# Designing a minibinder for a DUF2594 family protein

The target is a DUF2594 family protein from Enterobacterales.

Target sequence: MTVEKPEEAMTFGELLELIGEQQRKIDALELAFSSLAFCLDEKANKLMVHNLALESQNENRDPAMKKYLARLAAALEKNAGSGVE

Starting binder: QSIIDLIKELVKLIQEQVELAQVLLKVFEKSDNGDKVVIKVVKPFFKQFTESDIPTLKRVKPKNPDDGSEIIEDAIEKLEDLKIQLKKALSQ

Folding the sequences together gives this model.
């Protein structure tokens, strides 16, 4: 039996590191998304918020994603519609 | 419980990343400058997804075929499908 050393280096620790890396990637995308709201003019910003709200109600999307999109749309609407920061 | 649960969580996080990228592309599809900015943000994540995340998940399959290989094979199939969908979205 030829035992190969590196194939099982992928253990709890490595999986936890990969999970953390994916969470950081998602956080970076969320930050980029939120930052785009400050780089767009008001018309483009309102269209973005409107489309996010529509996607949050799209029954074809995962429920967790729908909830996240609804929160994101609300946060961005607060910035775009009310003129706060 | 252990490794299989971590694999499920990893797959879920990768799927959420892809869905967020797809939503970004869809939300900005008609914007004059917005789509170019979104593409510049999303394209590097698509590259990491295809060149790193999918190959890494294929590498983390359990060695024991009866220890959830179906779950992992199903996850890889779903991720390959999401790769195709995201590639199409980026090509428009």
């Amino acid at each position: 039996m030829t035992v190969e050393k590196p194939e099982e280096a992928m253990t709890f620790g490595e999986l936890l590191e990969l999970i953390g890396e994916q969470q950081r990637k998602i956080d970076a995308l969320e930050l980029a998304f939120s930052s785009l709201a400050f780089c767009l003019d008001e018309k483009a910003n309102k269209l973005m918020v409107h489309n996010l709200a529509l996607e949050s109600q799209n029954e074809n999307r995962d429920p967790a994603m729908k909830k996240y999109l609804a929160r994101l749309a609300a946060a961005l609407e607060k910035n775009a519609g009310s003129g706060v920061e | 419980q252990s490794i299989i649960d971590l694999i499920k969580e990893l797959v879920k996080l990768i799927q959420e990343q892809v869905e967020l990228a797809q939503v970004l592309l869809k939300v900005f599809e008609k914007s004059d400058n917005g789509d170019k900015v979104v593409i510049k943000v999303v394209k590097p994540f698509f590259k990491q997804f295809t060149e790193s995340d999918i190959p890494t998940l294929k590498r983390v399959k359990p060695k024991n075929p009866d220890d959830g290989s179906e779950i992992i094979e199903d996850a890889i199939e779903k991720l390959e499908d999401l790769k195709i969908q995201l590639k199409k979205a980026l090509s428009q």

Every structure, gain, loss and tie described here is computed, not measured.

## Trial 1

Problem: The starting binder is our working design. What happens on changing leucine 24 to aspartate in its first helix?

Solution: The change is predicted to be deleterious. Leu24 lies against target Phe33, and with aspartate the binder cannot be placed reliably. A charge probably suits this aromatic neighbor poorly.

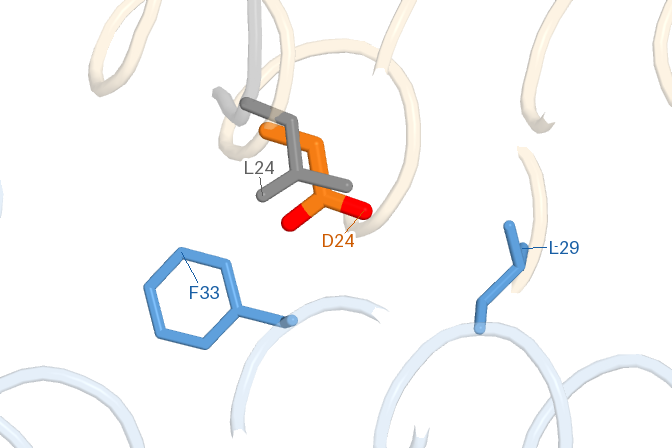
Leucine 24 to aspartate near target Leu29 and Phe33, with the old side chain gray, the new one orange and target residues blue. Dashes in these pictures mark polar contacts in a single prediction; a bond that most other predictions lack is treated as absent in the text.

## Trial 2

Problem: What if the binder's N-terminal serine 2 goes to tyrosine, and isoleucine 14 to threonine in helix 1?

Solution: The pair comes out behind in the prediction. Ser2 only grazes target Phe12, while Ile14 rests against target Gln22. The variant's placement is uncertain, and neither change can be singled out.

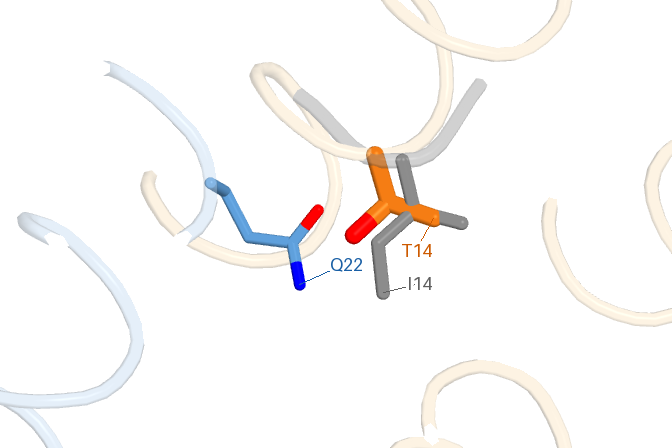
Isoleucine 14 to threonine beside target Gln22.

## Trial 3

Problem: How does the binder fare with serine 2 to methionine and, in helix 2, phenylalanine 45 to glutamate?

Solution: It is less likely to bind, by the model, and again has no dependable placement. Phe45 covers target Lys25 and Leu29. Replacing that ring with a charge may be costly, though Met2 could also contribute.

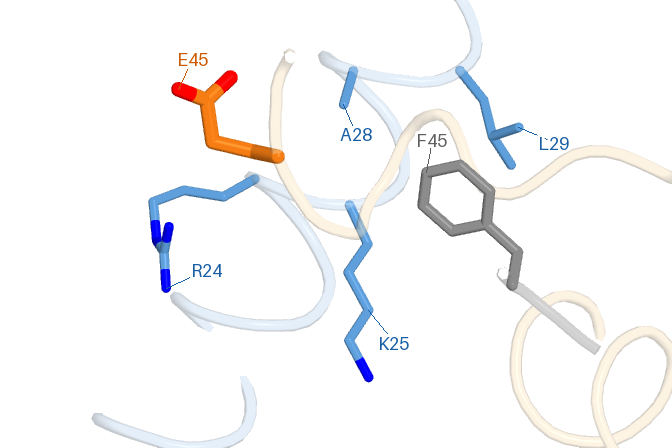
Phenylalanine 45 to glutamate, overlaid on the earlier pose, near target Lys25, Ala28 and Leu29.

## Trial 4

Problem: What follows from isoleucine 3 to leucine in the binder's first helix and lysine 63 to glutamate in its second?

Solution: Together they are predicted to be neutral. Leu3 still meets target Leu15, although binder Ile7 loses that contact. Glu63 gives up the salt bridge to target Glu7, suggesting that this pairing contributes little. Neither change is kept.

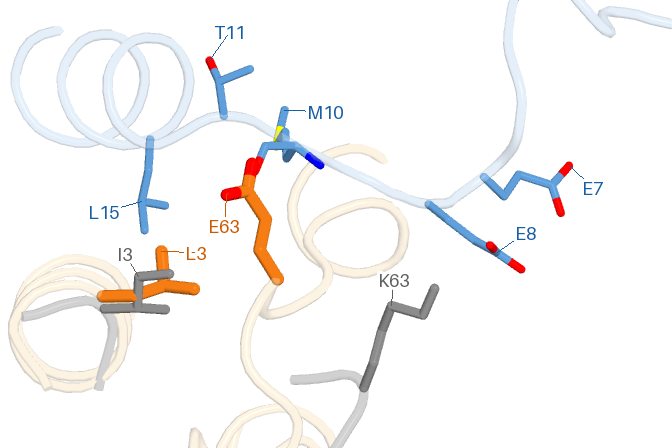
Isoleucine 3 to leucine and lysine 63 to glutamate, with target Glu7, Met10 and Leu15.

## Trial 5

Problem: What does trimming binder leucine 6 to alanine do in helix 1?

Solution: The variant comes out about level in the prediction. Leu6 nestles among target Phe12, Leu15, Leu16 and Ile19, so those contacts do not explain the tie. The variant's pose is unreliable, making this weak evidence that leucine is dispensable. Leu6 stays.

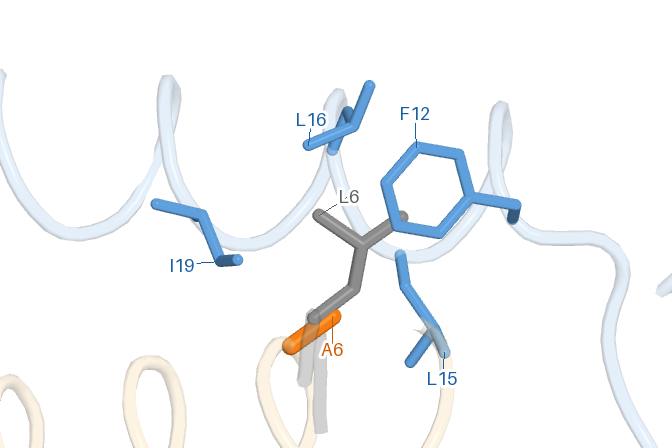
Leucine 6 to alanine among target Phe12, Leu15, Leu16 and Ile19.

## Trial 6

Problem: Further along the binder's first helix, what about glutamate 9 to tyrosine?

Solution: Predicted binding is essentially unchanged. Tyrosine keeps the contact with target Ile19 and adds a hydrogen bond to target Gln23. Binder Leu10, Val27 and Val60 each lose a contact, perhaps offsetting that gain. Glu9 stays.

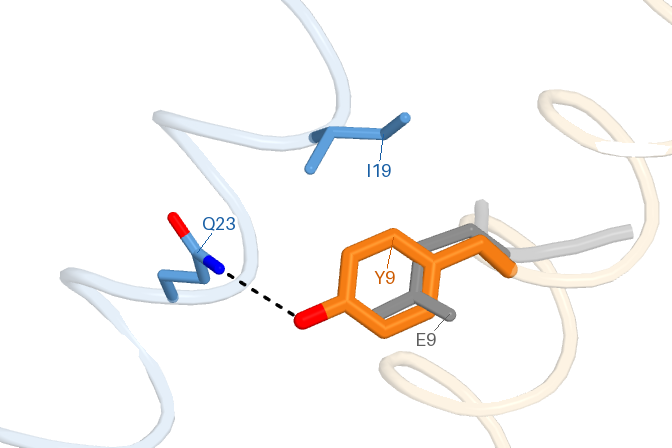
Glutamate 9 to tyrosine beside target Ile19 and Gln23.

## Trial 7

Problem: In the binder's second helix, what comes of aspartate 35 to asparagine plus aspartate 53 to asparagine?

Solution: The pair is predicted to boost binding greatly. Position 35 has no persistent target contact before or after. Asn53 keeps the hydrogen bond to target Gln22 but loses the salt bridge to target Lys25. Elsewhere, binder Gln17 gains a hydrogen bond to the backbone of Gln22.

These contacts hardly explain so large a gain. Removing negative charge may help against an acidic target, but the two changes share the credit. Both enter the working design.

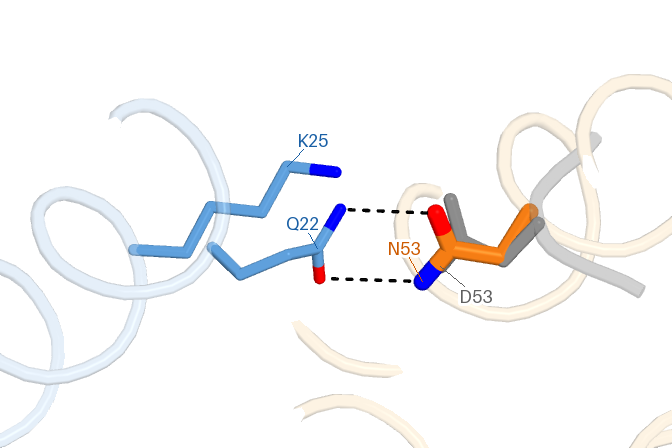
Aspartate 53 to asparagine beside target Gln22 and Lys25.

## Trial 8

Problem: Midway along binder helix 1, what is the effect of leucine 20 to phenylalanine?

Solution: This is predicted to diminish binding. The ring retains leucine's contacts with target Leu29, Met65 and Tyr68 and also reaches Leu69 and Leu72. However, binder Gln17 loses its new hydrogen bond, and Leu13 and Val27 each lose a contact. The extra bulk may unsettle the helix's fit.

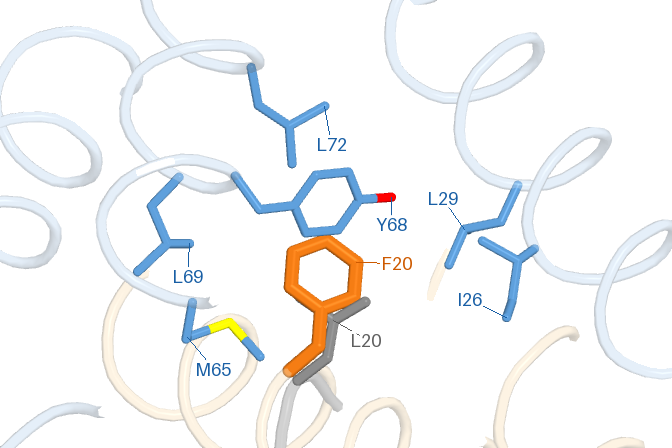
Leucine 20 to phenylalanine among target Leu29, Met65, Tyr68, Leu69 and Leu72.

## Trial 9

Problem: What if binder glutamate 9 goes to leucine, and valine 38 to phenylalanine in helix 2?

Solution: The variant comes out behind in the prediction. Leu9 still touches target Ile19. Phe38 keeps target Leu36 and Met48 but trades Leu40 for Phe33, while binder Gln17 loses its hydrogen bonds to target Gln22. Crowding by the ring is plausible, but is not tested alone.

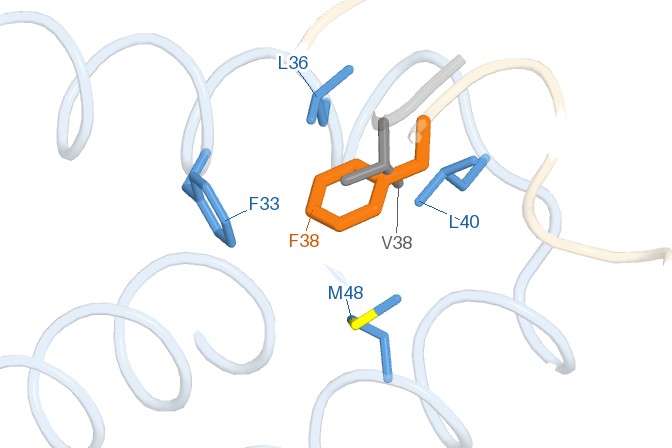
Valine 38 to phenylalanine with target Phe33, Leu36, Leu40 and Met48.

## Trial 10

Problem: How does the binder respond to glutamate 19 to valine in helix 1 and asparagine 33 to aspartate in helix 2?

Solution: The combination is predicted to be beneficial. The pose shifts, and position 19 exchanges a salt bridge to target Arg61 and contact with Met65 for packing against Glu55, Arg61 and Leu69. Position 33 lets go of target Ala44, while binder Leu13 and Glu16 reach target Ile26. Better seating may explain the gain, and both changes join the working design.

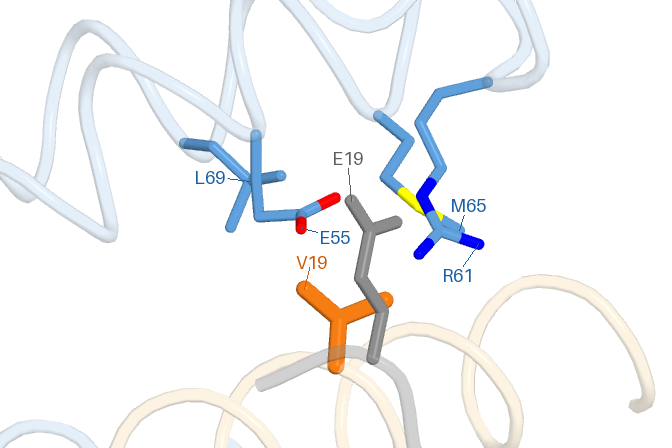
Glutamate 19 to valine, with the old binder overlaid on the new pose, near target Glu55, Arg61, Met65 and Leu69.

## Trial 11

Problem: What does arginine 59 to lysine do in binder helix 2?

Solution: It is predicted to be neutral. Arginine merely brushes target Met10 and Leu18, and lysine brushes only Met10. The swap preserves charge at an apparently marginal position, and is not kept.

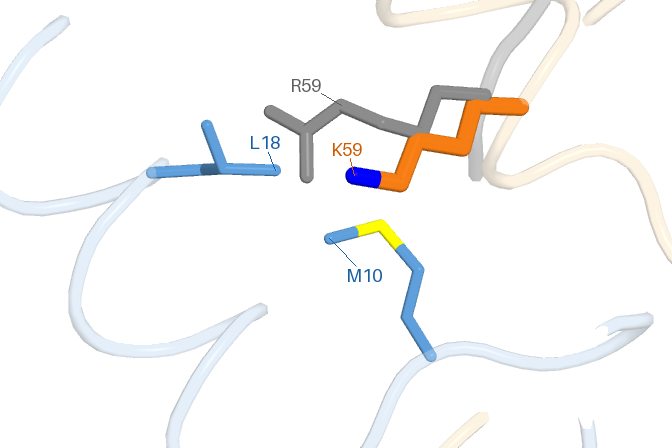
Arginine 59 to lysine near target Met10 and Leu18.

## Trial 12

Problem: What about leucine 10 to isoleucine in the binder's first helix, with proline 62 to lysine in its second?

Solution: This binder is more likely to bind, by the model. Ile10 keeps target Leu18 and Ile19 and trades polar Gln22 for Leu15, a more hydrophobic setting. Position 62 makes no lasting contact either way, but binder Lys63 now meets target Met10. Removing proline might also steady the helix. Either change could be responsible, and both are carried forward.

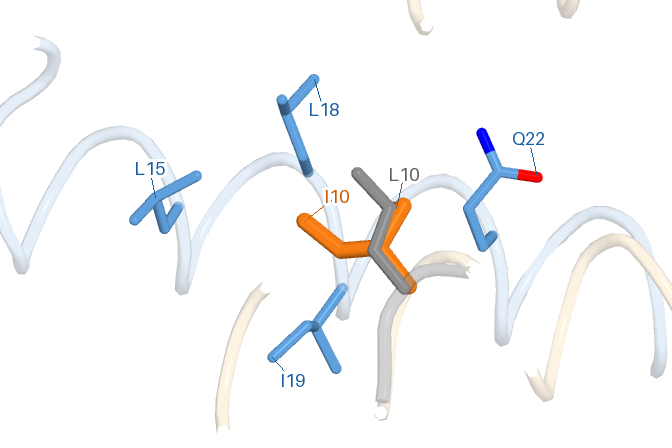
Leucine 10 to isoleucine with target Leu15, Leu18, Ile19 and Gln22.

## Trial 13

Problem: What results from valine 23 to methionine and lysine 30 to phenylalanine, both in binder helix 1?

Solution: The pair is predicted to diminish binding sharply. Met23 adds target Glu55 to valine's contacts with Phe33, Asn51 and Leu52. Phe30 keeps target Leu47 and adds Asn51. Meanwhile binder Val19 loses Glu55 and Lys26 loses Asn51, so the newcomers may be displacing their neighbors.

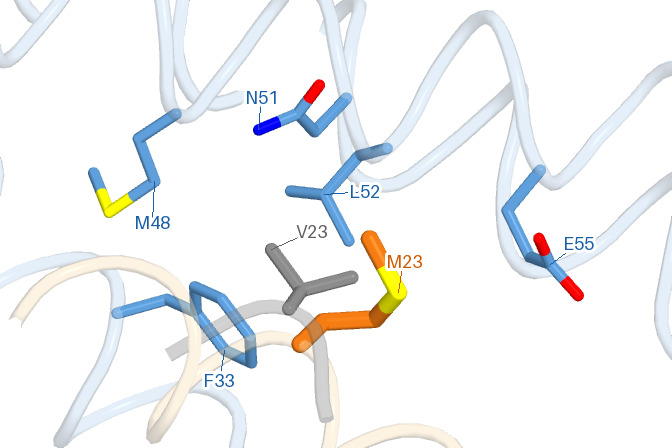
Valine 23 to methionine with target Phe33, Asn51, Leu52 and Glu55.

## Trial 14

Problem: In the same binder helix, how does glutamate 16 to threonine fare?

Solution: It comes out ahead in the prediction. Threonine retains target Met65 and Tyr68 and also touches Ile26, while binder Lys12 forms a salt bridge with target Asp62. A small, uncharged side chain probably suits this largely hydrophobic spot, and removes an acid that lay near Asp62 in the starting binder. Thr16 joins the working design.

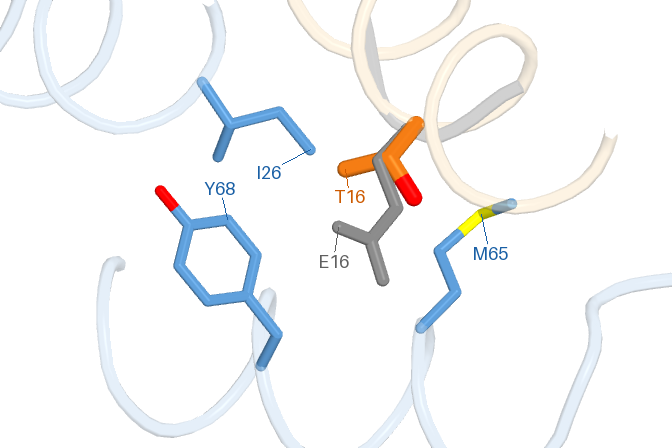
Glutamate 16 to threonine among target Ile26, Met65 and Tyr68.

## Trial 15

Problem: What happens with isoleucine 7 to serine in binder helix 1 and phenylalanine 49 to leucine in helix 2?

Solution: The variant falls far behind in the prediction. Ser7 scarcely reaches target Leu15, against which isoleucine sat. Leu49 no longer holds the ring's contacts with target Lys25, Ala28 and Leu29. Both remove hydrophobic packing, a likely cause, though their shares are unknown.

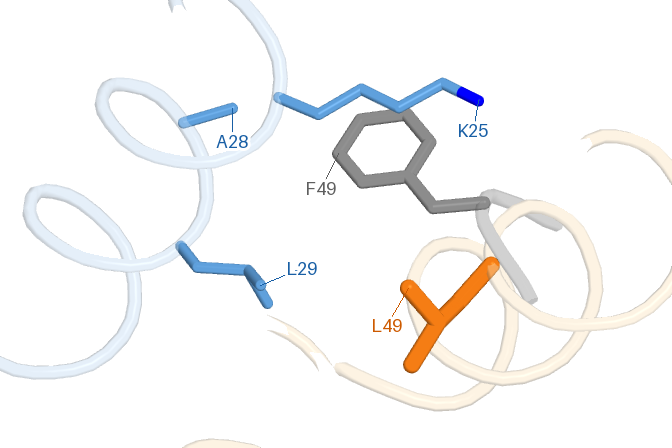
Phenylalanine 49 to leucine near target Lys25, Ala28 and Leu29.

## Trial 16

Problem: What do phenylalanine 46 to tryptophan and serine 52 to arginine do in binder helix 2?

Solution: They are predicted to be strongly deleterious. Trp46 loses phenylalanine's contacts with target Leu29 and Phe33, and Arg52 loses serine's hydrogen bond to target Lys25. Binder Asn35 also loses its hydrogen bond to the backbone of target Asp41. Excess bulk, a positive charge near Lys25, or both may be responsible.

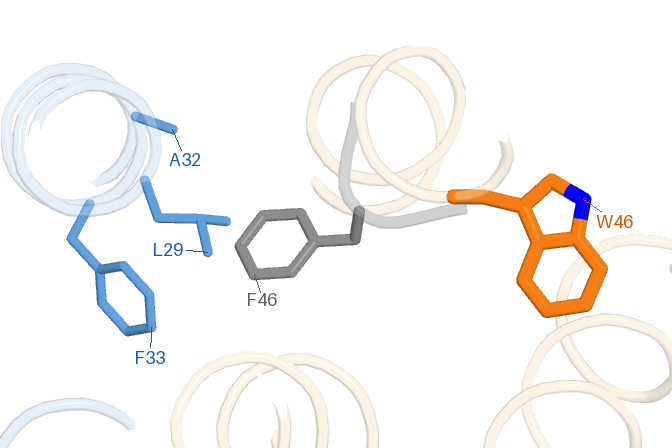
Phenylalanine 46 to tryptophan near target Leu29, Ala32 and Phe33.

## What this target wants

The best design is the working design from trial 14, carrying Ile10, Thr16, Val19, Asp33, Asn35, Asn53 and Lys62. It comes out far ahead of the start in the prediction, with a confidently modelled interface.

Final binder: QSIIDLIKEIVKLIQTQVVLAQVLLKVFEKSDDGNKVVIKVVKPFFKQFTESNIPTLKRVKKKNPDDGSEIIEDAIEKLEDLKIQLKKALSQ

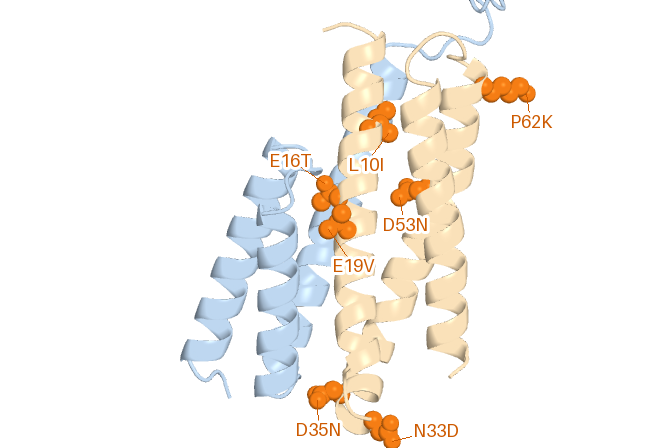
The final complex, with the target pale blue, the binder pale orange and side chains that differ from the start as orange spheres.

The predictions favor a hydrophobic face of well-sized side chains. Binder Ile3, Leu6, Ile7 and Ile10 gather around target Leu15. Leu20, Val23, Phe46 and Phe49 cover the patch around target Leu29 and Phe33. Small, uncharged Thr16 and Val19 suit the region near target Met65.

They also favor uncharged hydrogen-bonding partners: binder Gln17 and Asn53 for target Gln22, Ser52 and Asn53 for Lys25, and Asn35 for Asp41. Binder Lys12 supplies a positive charge for target Asp62.

The predictions disfavor aspartate at binder position 24 and phenylalanine at 20. With less certainty, since these changes come in pairs, they discourage enlarging positions 23, 30, 38, 46 and 52, shrinking 7 and 49, or placing an acid at 45. Extra contacts at one residue are a poor guide when its neighbors lose theirs.